Scientist: The target is a bacterial HEAT repeat domain-containing protein.

Target sequence: MSSDMFGNLMEWGKVLQNLEELKQSGRLSEHQPGLVRILRYRNNWRLREAVLGCLNEVFGPSEELVKEVLNLAKDEGTYHEARILAIQALACLLANFKGSCARDAREMRDSAVQCMEAMLNSAQPPLIHQAAKASRDAITRKPQSRPVAHTSLAGR

Starting minibinder sequence: SLKEEILEMRAYDLVHKLKQASNLAWKEAGEEKKPLVMEIDILIQEIHDEKDEEKIKELTRKIKGVVEKINLSALLKELFRKAMDGFLN

The two are predicted to dock like this:
């Protein structure tokens, strides 16, 4: 039985309250092992989806957290909505993922892109394809303040 | 098969709408009624795992019974009703 601050996951109301308090205080990043434990609790869609929905507030995500979200995204035994949320969260997580070095960050991004492309090249529900395409595009998009934008005319 | 794919999409739509209604029920319900919302959440989880249409209908009817016990607002009751009737009918 884990002794992290979330405690007994069957006490859904208290867990949700703790998640909201951590989000509001900007402290989600300090409790990542607990977030991973919640994501692994397959019998509670409400808790898993609450965590997936707040991953944009996790800075310096651990390799374990990113890998767990990636595993959920590609797990065909997981219901579609959880997979979609995991796929959508990857871009935010990877934007904040540093690993031990820049090579680690590149390798994790490449691994996620390969996963999205594998989904796009296989038989998947249409909503999974839609999410995978959007996530791949977001992960590979370069942050831009480039000269190309200098020719933006009619609100282009 | 095509029949199984159609059922899967219908079940996905049902679950999606039920989750939206359940999220609102969680916010609206007083502390003493939250166990009933959790019962709905358990039933939604069982639908996730179910492949048989008649069993999904049975689970949906159980959710309908629990919703009647929570004494939700008229708007929220209508959201649950629309989701469930869309699948049952």
């Amino acid at each position: 039985m884990s002794s992290d601050m979330f405690g007994n996951l069957m006490e859904w109301g208290k867990v949700l309250q703790n998640l909201e308090e951590l989000k509001q205080s900007g402290r989600l990043s300090e409790h990542q092992p607990g977030l991973v434990r919640i994501l692994r609790y397959r019998n509670n869609w409400r808790l898993r989806e609450a965590v997936l929905g707040c991953l944009n507030e996790v800075f310096g995500p651990s390799e374990e957290l990113v890998k767990e979200v990636l595993n959920l995204a590609k797990d065909e035994g997981t219901y579609h909505e959880a997979r979609i949320l995991a796929i959508q969260a990857l871009a935010c997580l990877l934007a904040n993922f540093k690993g031990s070095c820049a090579r680690d960050a590149r390798e994790m991004r490449d691994s996620a892109v390969q996963c999205m492309e594998a989904m796009l090249n296989s038989a998947q529900p249409p909503l999974i394809h839609q999410a995978a395409k959007a996530s791949r595009d977001a992960i590979t998009r370069k942050p831009q303040s480039r000269p190309v934008a200098h020719t933006s005319l009619a609100g282009r | 098969s095509l029949k199984e794919e159609i059922l899967e999409m219908r079940a996905y739509d049902l679950v999606h709408k039920l989750k939206q209604a359940s999220n609102l029920a969680w916010k609206e319900a007083g502390e003493e009624k939250k166990p009933l919302v959790m019962e709905i959440d358990i039933l939604i989880q069982e639908i996730h795992d179910e492949k048989d249409e008649e069993k999904i209908k049975e689970l949906t009817r159980k959710i309908k019974g629990v919703v009647e016990k929570i004494n939700l607002s008229a708007l929220l009751k209508e959201l649950f009703r629309k989701a469930m009737d869309g699948f049952l009918n």

All structures and outcomes here are computed rather than measured, with each effect judged by comparing how the predicted interfaces score.

How does the first variant fare, with D41S and H48I in the binder's second helix?

Colleague: It ranks about the same, so the starting design remains the template, the best design so far on which each variant is built. Binder Asp41 forms a salt bridge with target Arg46. Serine replaces that with a hydrogen bond and keeps the contacts with target Trp12 and Trp45. Ile48 rests against target Trp45 and Tyr79, as the histidine does. Binder Ser22 and Trp26 lose some contact, but the new side chains appear to cover much of the old ones' work.

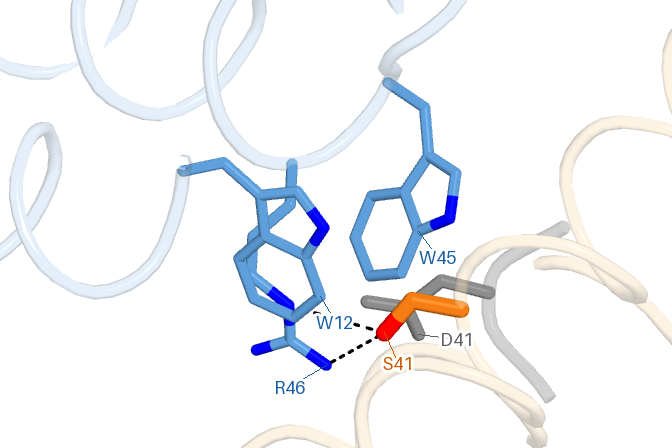
D41S with target Trp12, Trp45 and Arg46, showing the old side chain in gray, the new one in orange and target residues in blue. Dashes in these pictures mark polar contacts in a single prediction; some don't hold up in repeat predictions, and the text doesn't count them.

Scientist: What about N23K, in the first helix?

Colleague: That ranks better and becomes the template. Binder Asn23 hydrogen-bonds to target Arg46, whereas lysine only grazes Arg46 and Trp45, and some packing is lost elsewhere. The contacts don't explain the gain, though a positive charge may suit the nearby target Glu49.

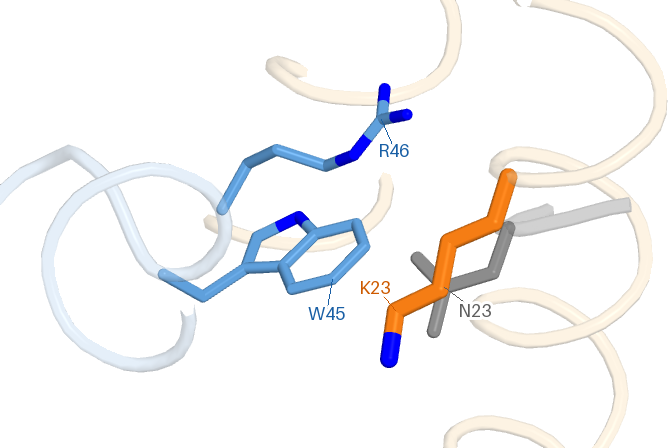
N23K with target Trp45 and Arg46.

Scientist: With Lys23 in place, what does E8L in the same helix do?

Colleague: Computed binding is essentially unchanged, and the mutation is not kept. In this template, binder Glu8 only brushes target His80, and leucine finds no lasting partner. Binder Gln45 gains packing against target Trp45, but position 8 itself seems to contribute little.

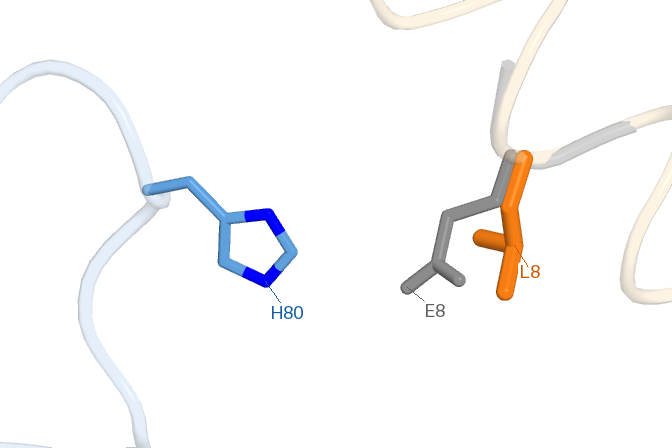
E8L with target His80.

Scientist: And V15I with K19P, both in the first helix?

Colleague: The pair is strongly disfavored by the calculation. Binder Lys19 lies against target Trp45 and forms salt bridges with Glu49 and Glu81, while proline retains only the Trp45 contact. Ile15 just reaches target Tyr79, where valine has no steady contact. A new bridge from binder Lys23 to Glu49 doesn't rescue the variant. Proline is the likelier culprit, since it removes a charge and tends to disrupt helices, but the two mutations aren't separated.

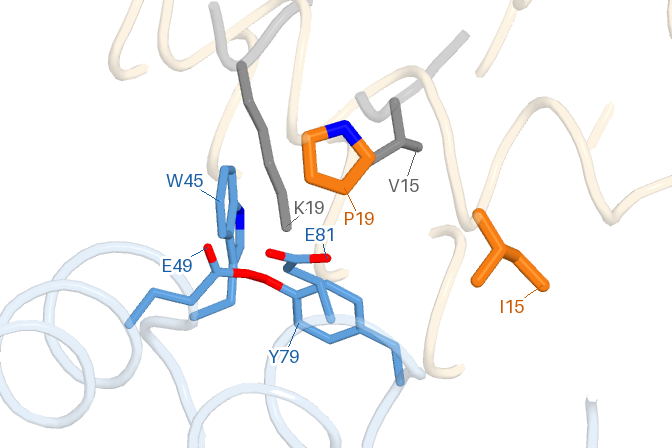
K19P and V15I with target Trp45, Glu49, Tyr79 and Glu81.

Scientist: Suppose E8L is combined with Q45K in the second helix?

Colleague: Computed binding goes down sharply. Binder Gln45 sits against target Asn43 and hydrogen-bonds to the backbone of target Trp45. Lysine does neither, making only faint contact with target Tyr79, and the binder shifts position. Leu8 again has no steady partner. Because E8L alone makes little difference, Q45K is probably responsible, perhaps because lysine cannot reproduce the amide's hydrogen bonding.

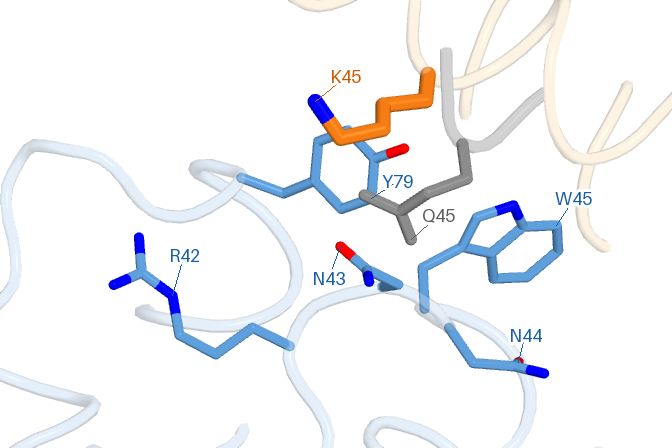
Q45K with target Arg42, Asn43, Asn44, Trp45 and Tyr79.

Scientist: How does the neighboring mutation I44F do?

Colleague: It ranks far worse. Binder Ile44 packs against target Trp45, but with phenylalanine the binder cannot be placed reliably, so there are no new contacts to interpret. A rigid aromatic ring may be too large for the space that isoleucine fills.

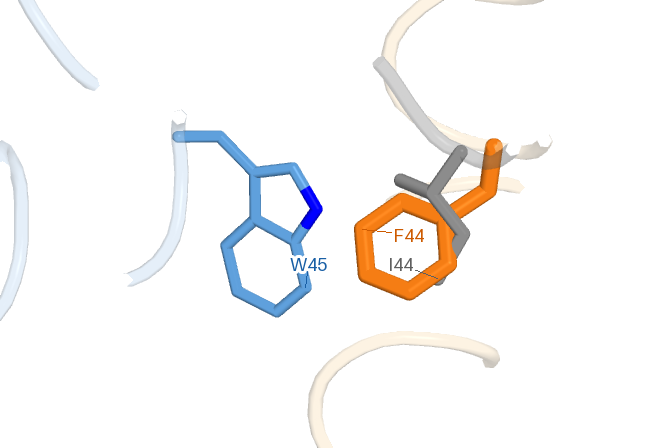
I44F laid onto the earlier design's pose, with target Trp45.

Scientist: Back in the first helix, what happens with S22E?

Colleague: It is predicted to diminish binding greatly. Binder Ser22 makes light contact with target Arg46 in the template. Glutamate might look like a natural partner for arginine, yet the variant has no dependable docked arrangement. One reading is that this spot has too little room for a longer, charged side chain.

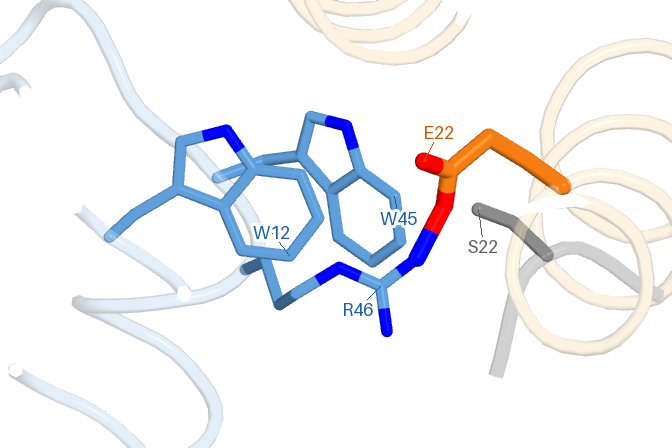
S22E with target Trp12, Trp45 and Arg46.

Scientist: What about one mutation in each of those helices, E8A and D41Q?

Colleague: That variant is inferior by the score. Gln41 keeps the backbone hydrogen bond with target Trp45 and lies against Arg46, but loses aspartate's salt bridge and its contact with target Trp12. Ala8 gives up a marginal contact with target His80. The binder also moves, with its Lys23 gaining a bridge to target Glu49 and its His48 leaving Trp45. The missing charge at position 41 is a plausible cause, though neither mutation is tested alone.

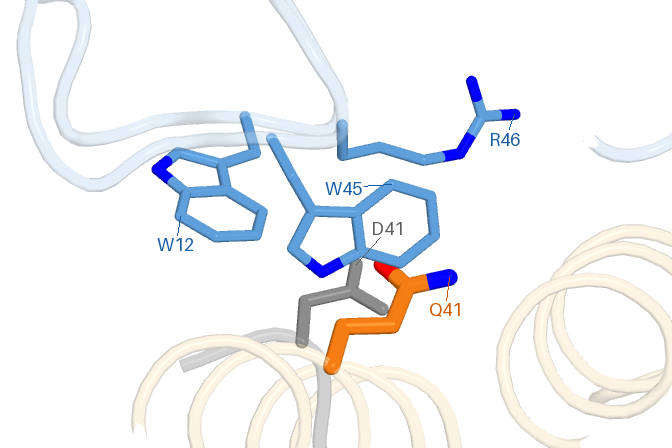
D41Q with target Trp12, Trp45 and Arg46.

Scientist: And D41G by itself?

Colleague: It ranks worse than the template. Glycine preserves only the backbone hydrogen bond to target Trp45, losing the Arg46 salt bridge and the packing against both target tryptophans. Binder Trp26 and Gln45 pick up contacts, apparently too little to replace the aspartate side chain. Glycine may also make the helix less stable.

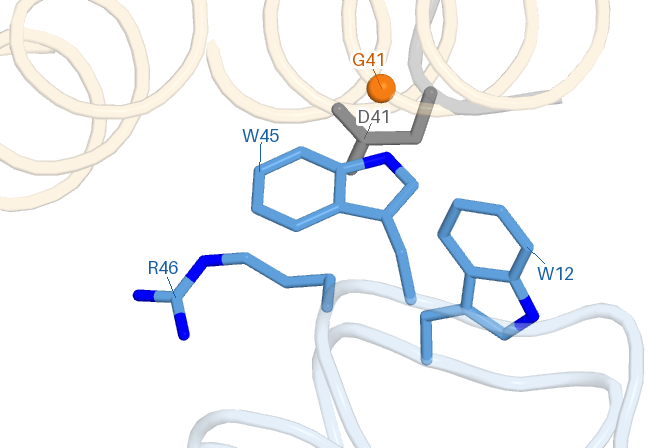
D41G with target Trp12, Trp45 and Arg46.

Scientist: What does K23Q do in the first helix?

Colleague: The calculation heavily disfavors it, so Lys23 stays. Both lysine and glutamine merely skim target Trp45 and Arg46, which leaves the drop unexplained by contacts. Still, lysine outranks both neutral amides, asparagine and glutamine, which suggests that its charge matters.

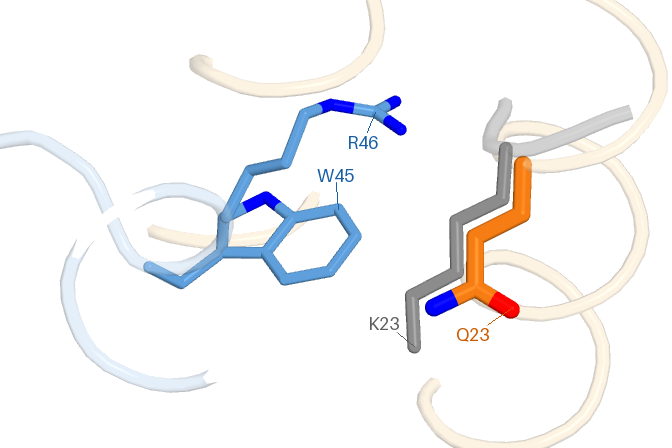
K23Q with target Trp45 and Arg46.

Scientist: How about D41I in the second helix?

Colleague: Computed binding falls a long way. Isoleucine keeps the packing against target Trp12 and Trp45 and the backbone hydrogen bond, but offers nothing to the charged end of target Arg46. Position 41 seems to need a polar bond to that arginine. Aspartate and serine make one, while glutamine, glycine and isoleucine do not.

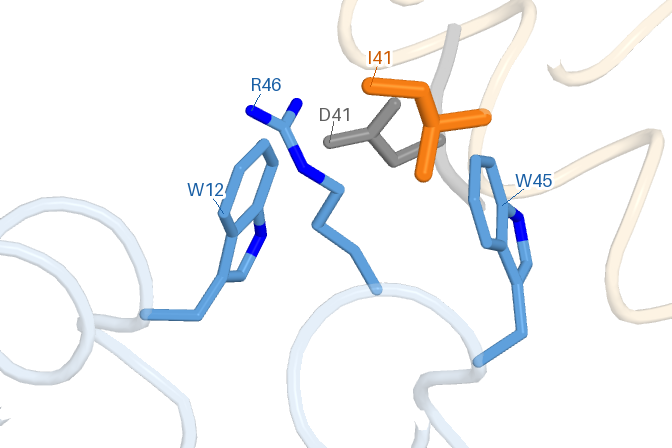
D41I with target Trp12, Trp45 and Arg46.

Scientist: What comes of V15D, in the first helix?

Colleague: It is predicted to boost binding, and joins N23K in the template. Binder Val15 has no steady contact, and aspartate only lightly meets target Tyr79 and Glu81. The larger changes are nearby: binder Tyr12 gains packing against target His80 and a hydrogen bond to Glu81, while binder Lys19 loses its bridge to Glu81. The benefit may therefore be indirect, through a rearrangement of neighbors.

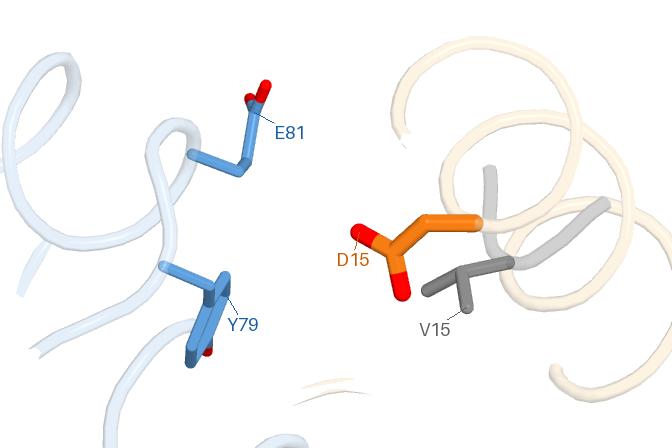
V15D with target Tyr79 and Glu81.

Scientist: On that template, how do Y12D and S22Y in the first helix fare together?

Colleague: They are far inferior by the score. In the template, binder Tyr12 lies against target His80 and Leu127 and hydrogen-bonds to Glu81, while binder Ser22 hydrogen-bonds to target Arg46. The variant's placement is too uncertain to read contacts from. Aspartate would trade an aromatic ring for a negative charge near Glu81, and tyrosine could crowd Arg46, so either or both may be responsible.

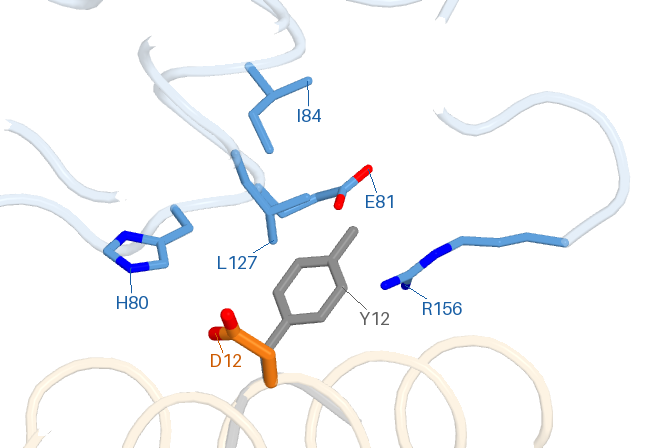
Y12D laid onto the earlier design's pose, with target His80, Glu81, Ile84, Leu127 and Arg156.

Scientist: And K19I in the first helix with I44S in the second?

Colleague: This variant ranks much worse. Binder Lys19 and Ile44 both press against target Trp45, and the lysine also pairs with target Glu49. No trustworthy complex emerges once they are replaced. Removing a salt bridge while shrinking a hydrophobic contact could undermine the hold around Trp45, but each mutation's share is unknown.

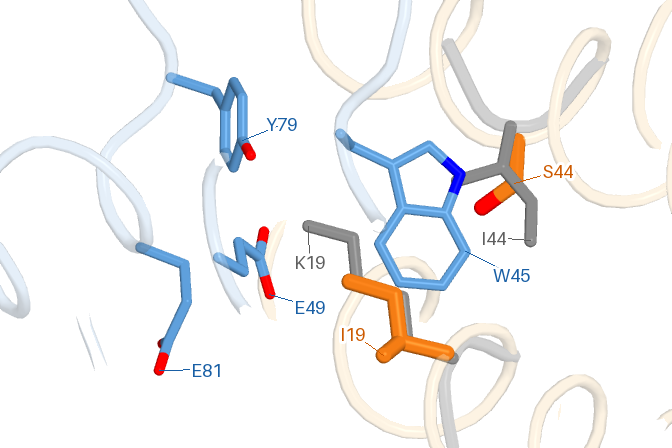
K19I and I44S laid onto the earlier design's pose, with target Trp45, Glu49, Tyr79 and Glu81.

Scientist: What about H16K in the first helix with I42E in the second?

Colleague: The calculation favors the pair, and both are carried forward. Binder His16 scarcely reaches target Glu81, whereas the longer, positive lysine forms a salt bridge with it. Position 42 has no steady target contact before or after. The gain comes even though binder Glu8 and Tyr12 lose contact with target His80, and binder Asp15 now sits near the like-charged target Glu49. The new bridge is the most visible explanation, but no variant separates it from I42E.

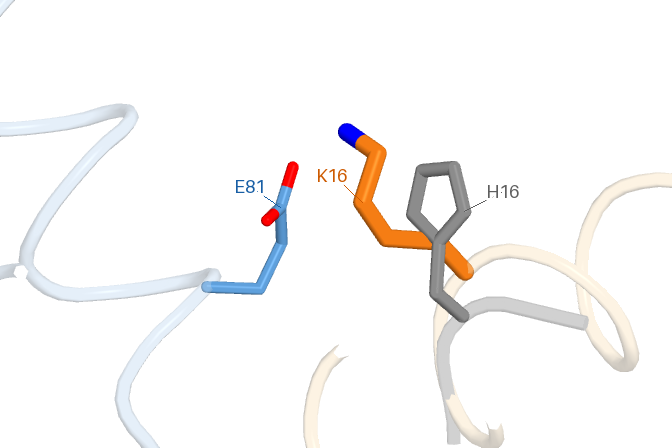
H16K with target Glu81.

Scientist: Which design is best overall?

Colleague: The one carrying V15D, H16K, N23K and I42E. It ranks far better than the start, and its interface is predicted with confidence.

Final sequence: SLKEEILEMRAYDLDKKLKQASKLAWKEAGEEKKPLVMEIDELIQEIHDEKDEEKIKELTRKIKGVVEKINLSALLKELFRKAMDGFLN

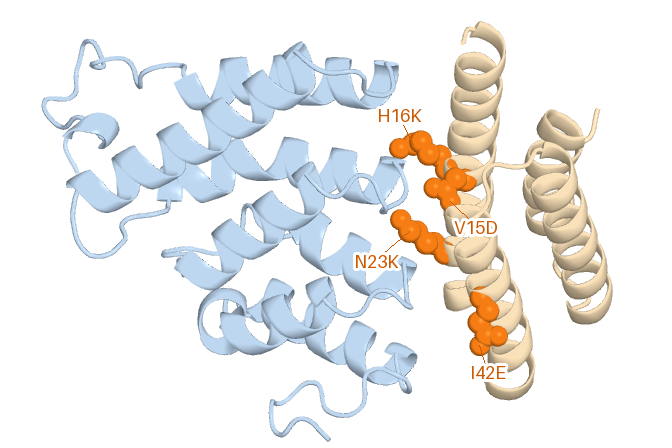
The whole final complex, with the target in pale blue, the binder in pale orange and side chains that differ from the start as orange spheres.

Scientist: So what does this target want from a binder?

Colleague: The predictions favor two helices that surround target Trp45 and supply partners for the charges near it. On the binder's second helix, that means a short polar residue at 41 that bonds to target Arg46, as aspartate does, an aliphatic Ile44 against Trp45, and the amide of Gln45 reaching the target backbone. Position 48 packs against target Trp45 and Tyr79 as either histidine or isoleucine.

On the first helix, they favor Lys19 and probably Lys16, facing target Glu49 and Glu81 respectively, a small Ser22 beside target Arg46, and the ring of Tyr12 against target Glu81, Ile84 and Leu127. Lys23 and Asp15 are favored despite little direct contact. Binder Trp26 and Met38 cover target Trp12, and binder Glu5 and Met9 meet target Pro126 and Leu127, though no variant probes those positions.

The predictions argue against bulkier residues at binder positions 22 and 44, a neutral amide at 23, lysine at 45, and any residue at 41 that gives up the polar bond to Arg46. Replacing Lys19 or Tyr12 also looks unfavorable, although that evidence comes only from paired mutations.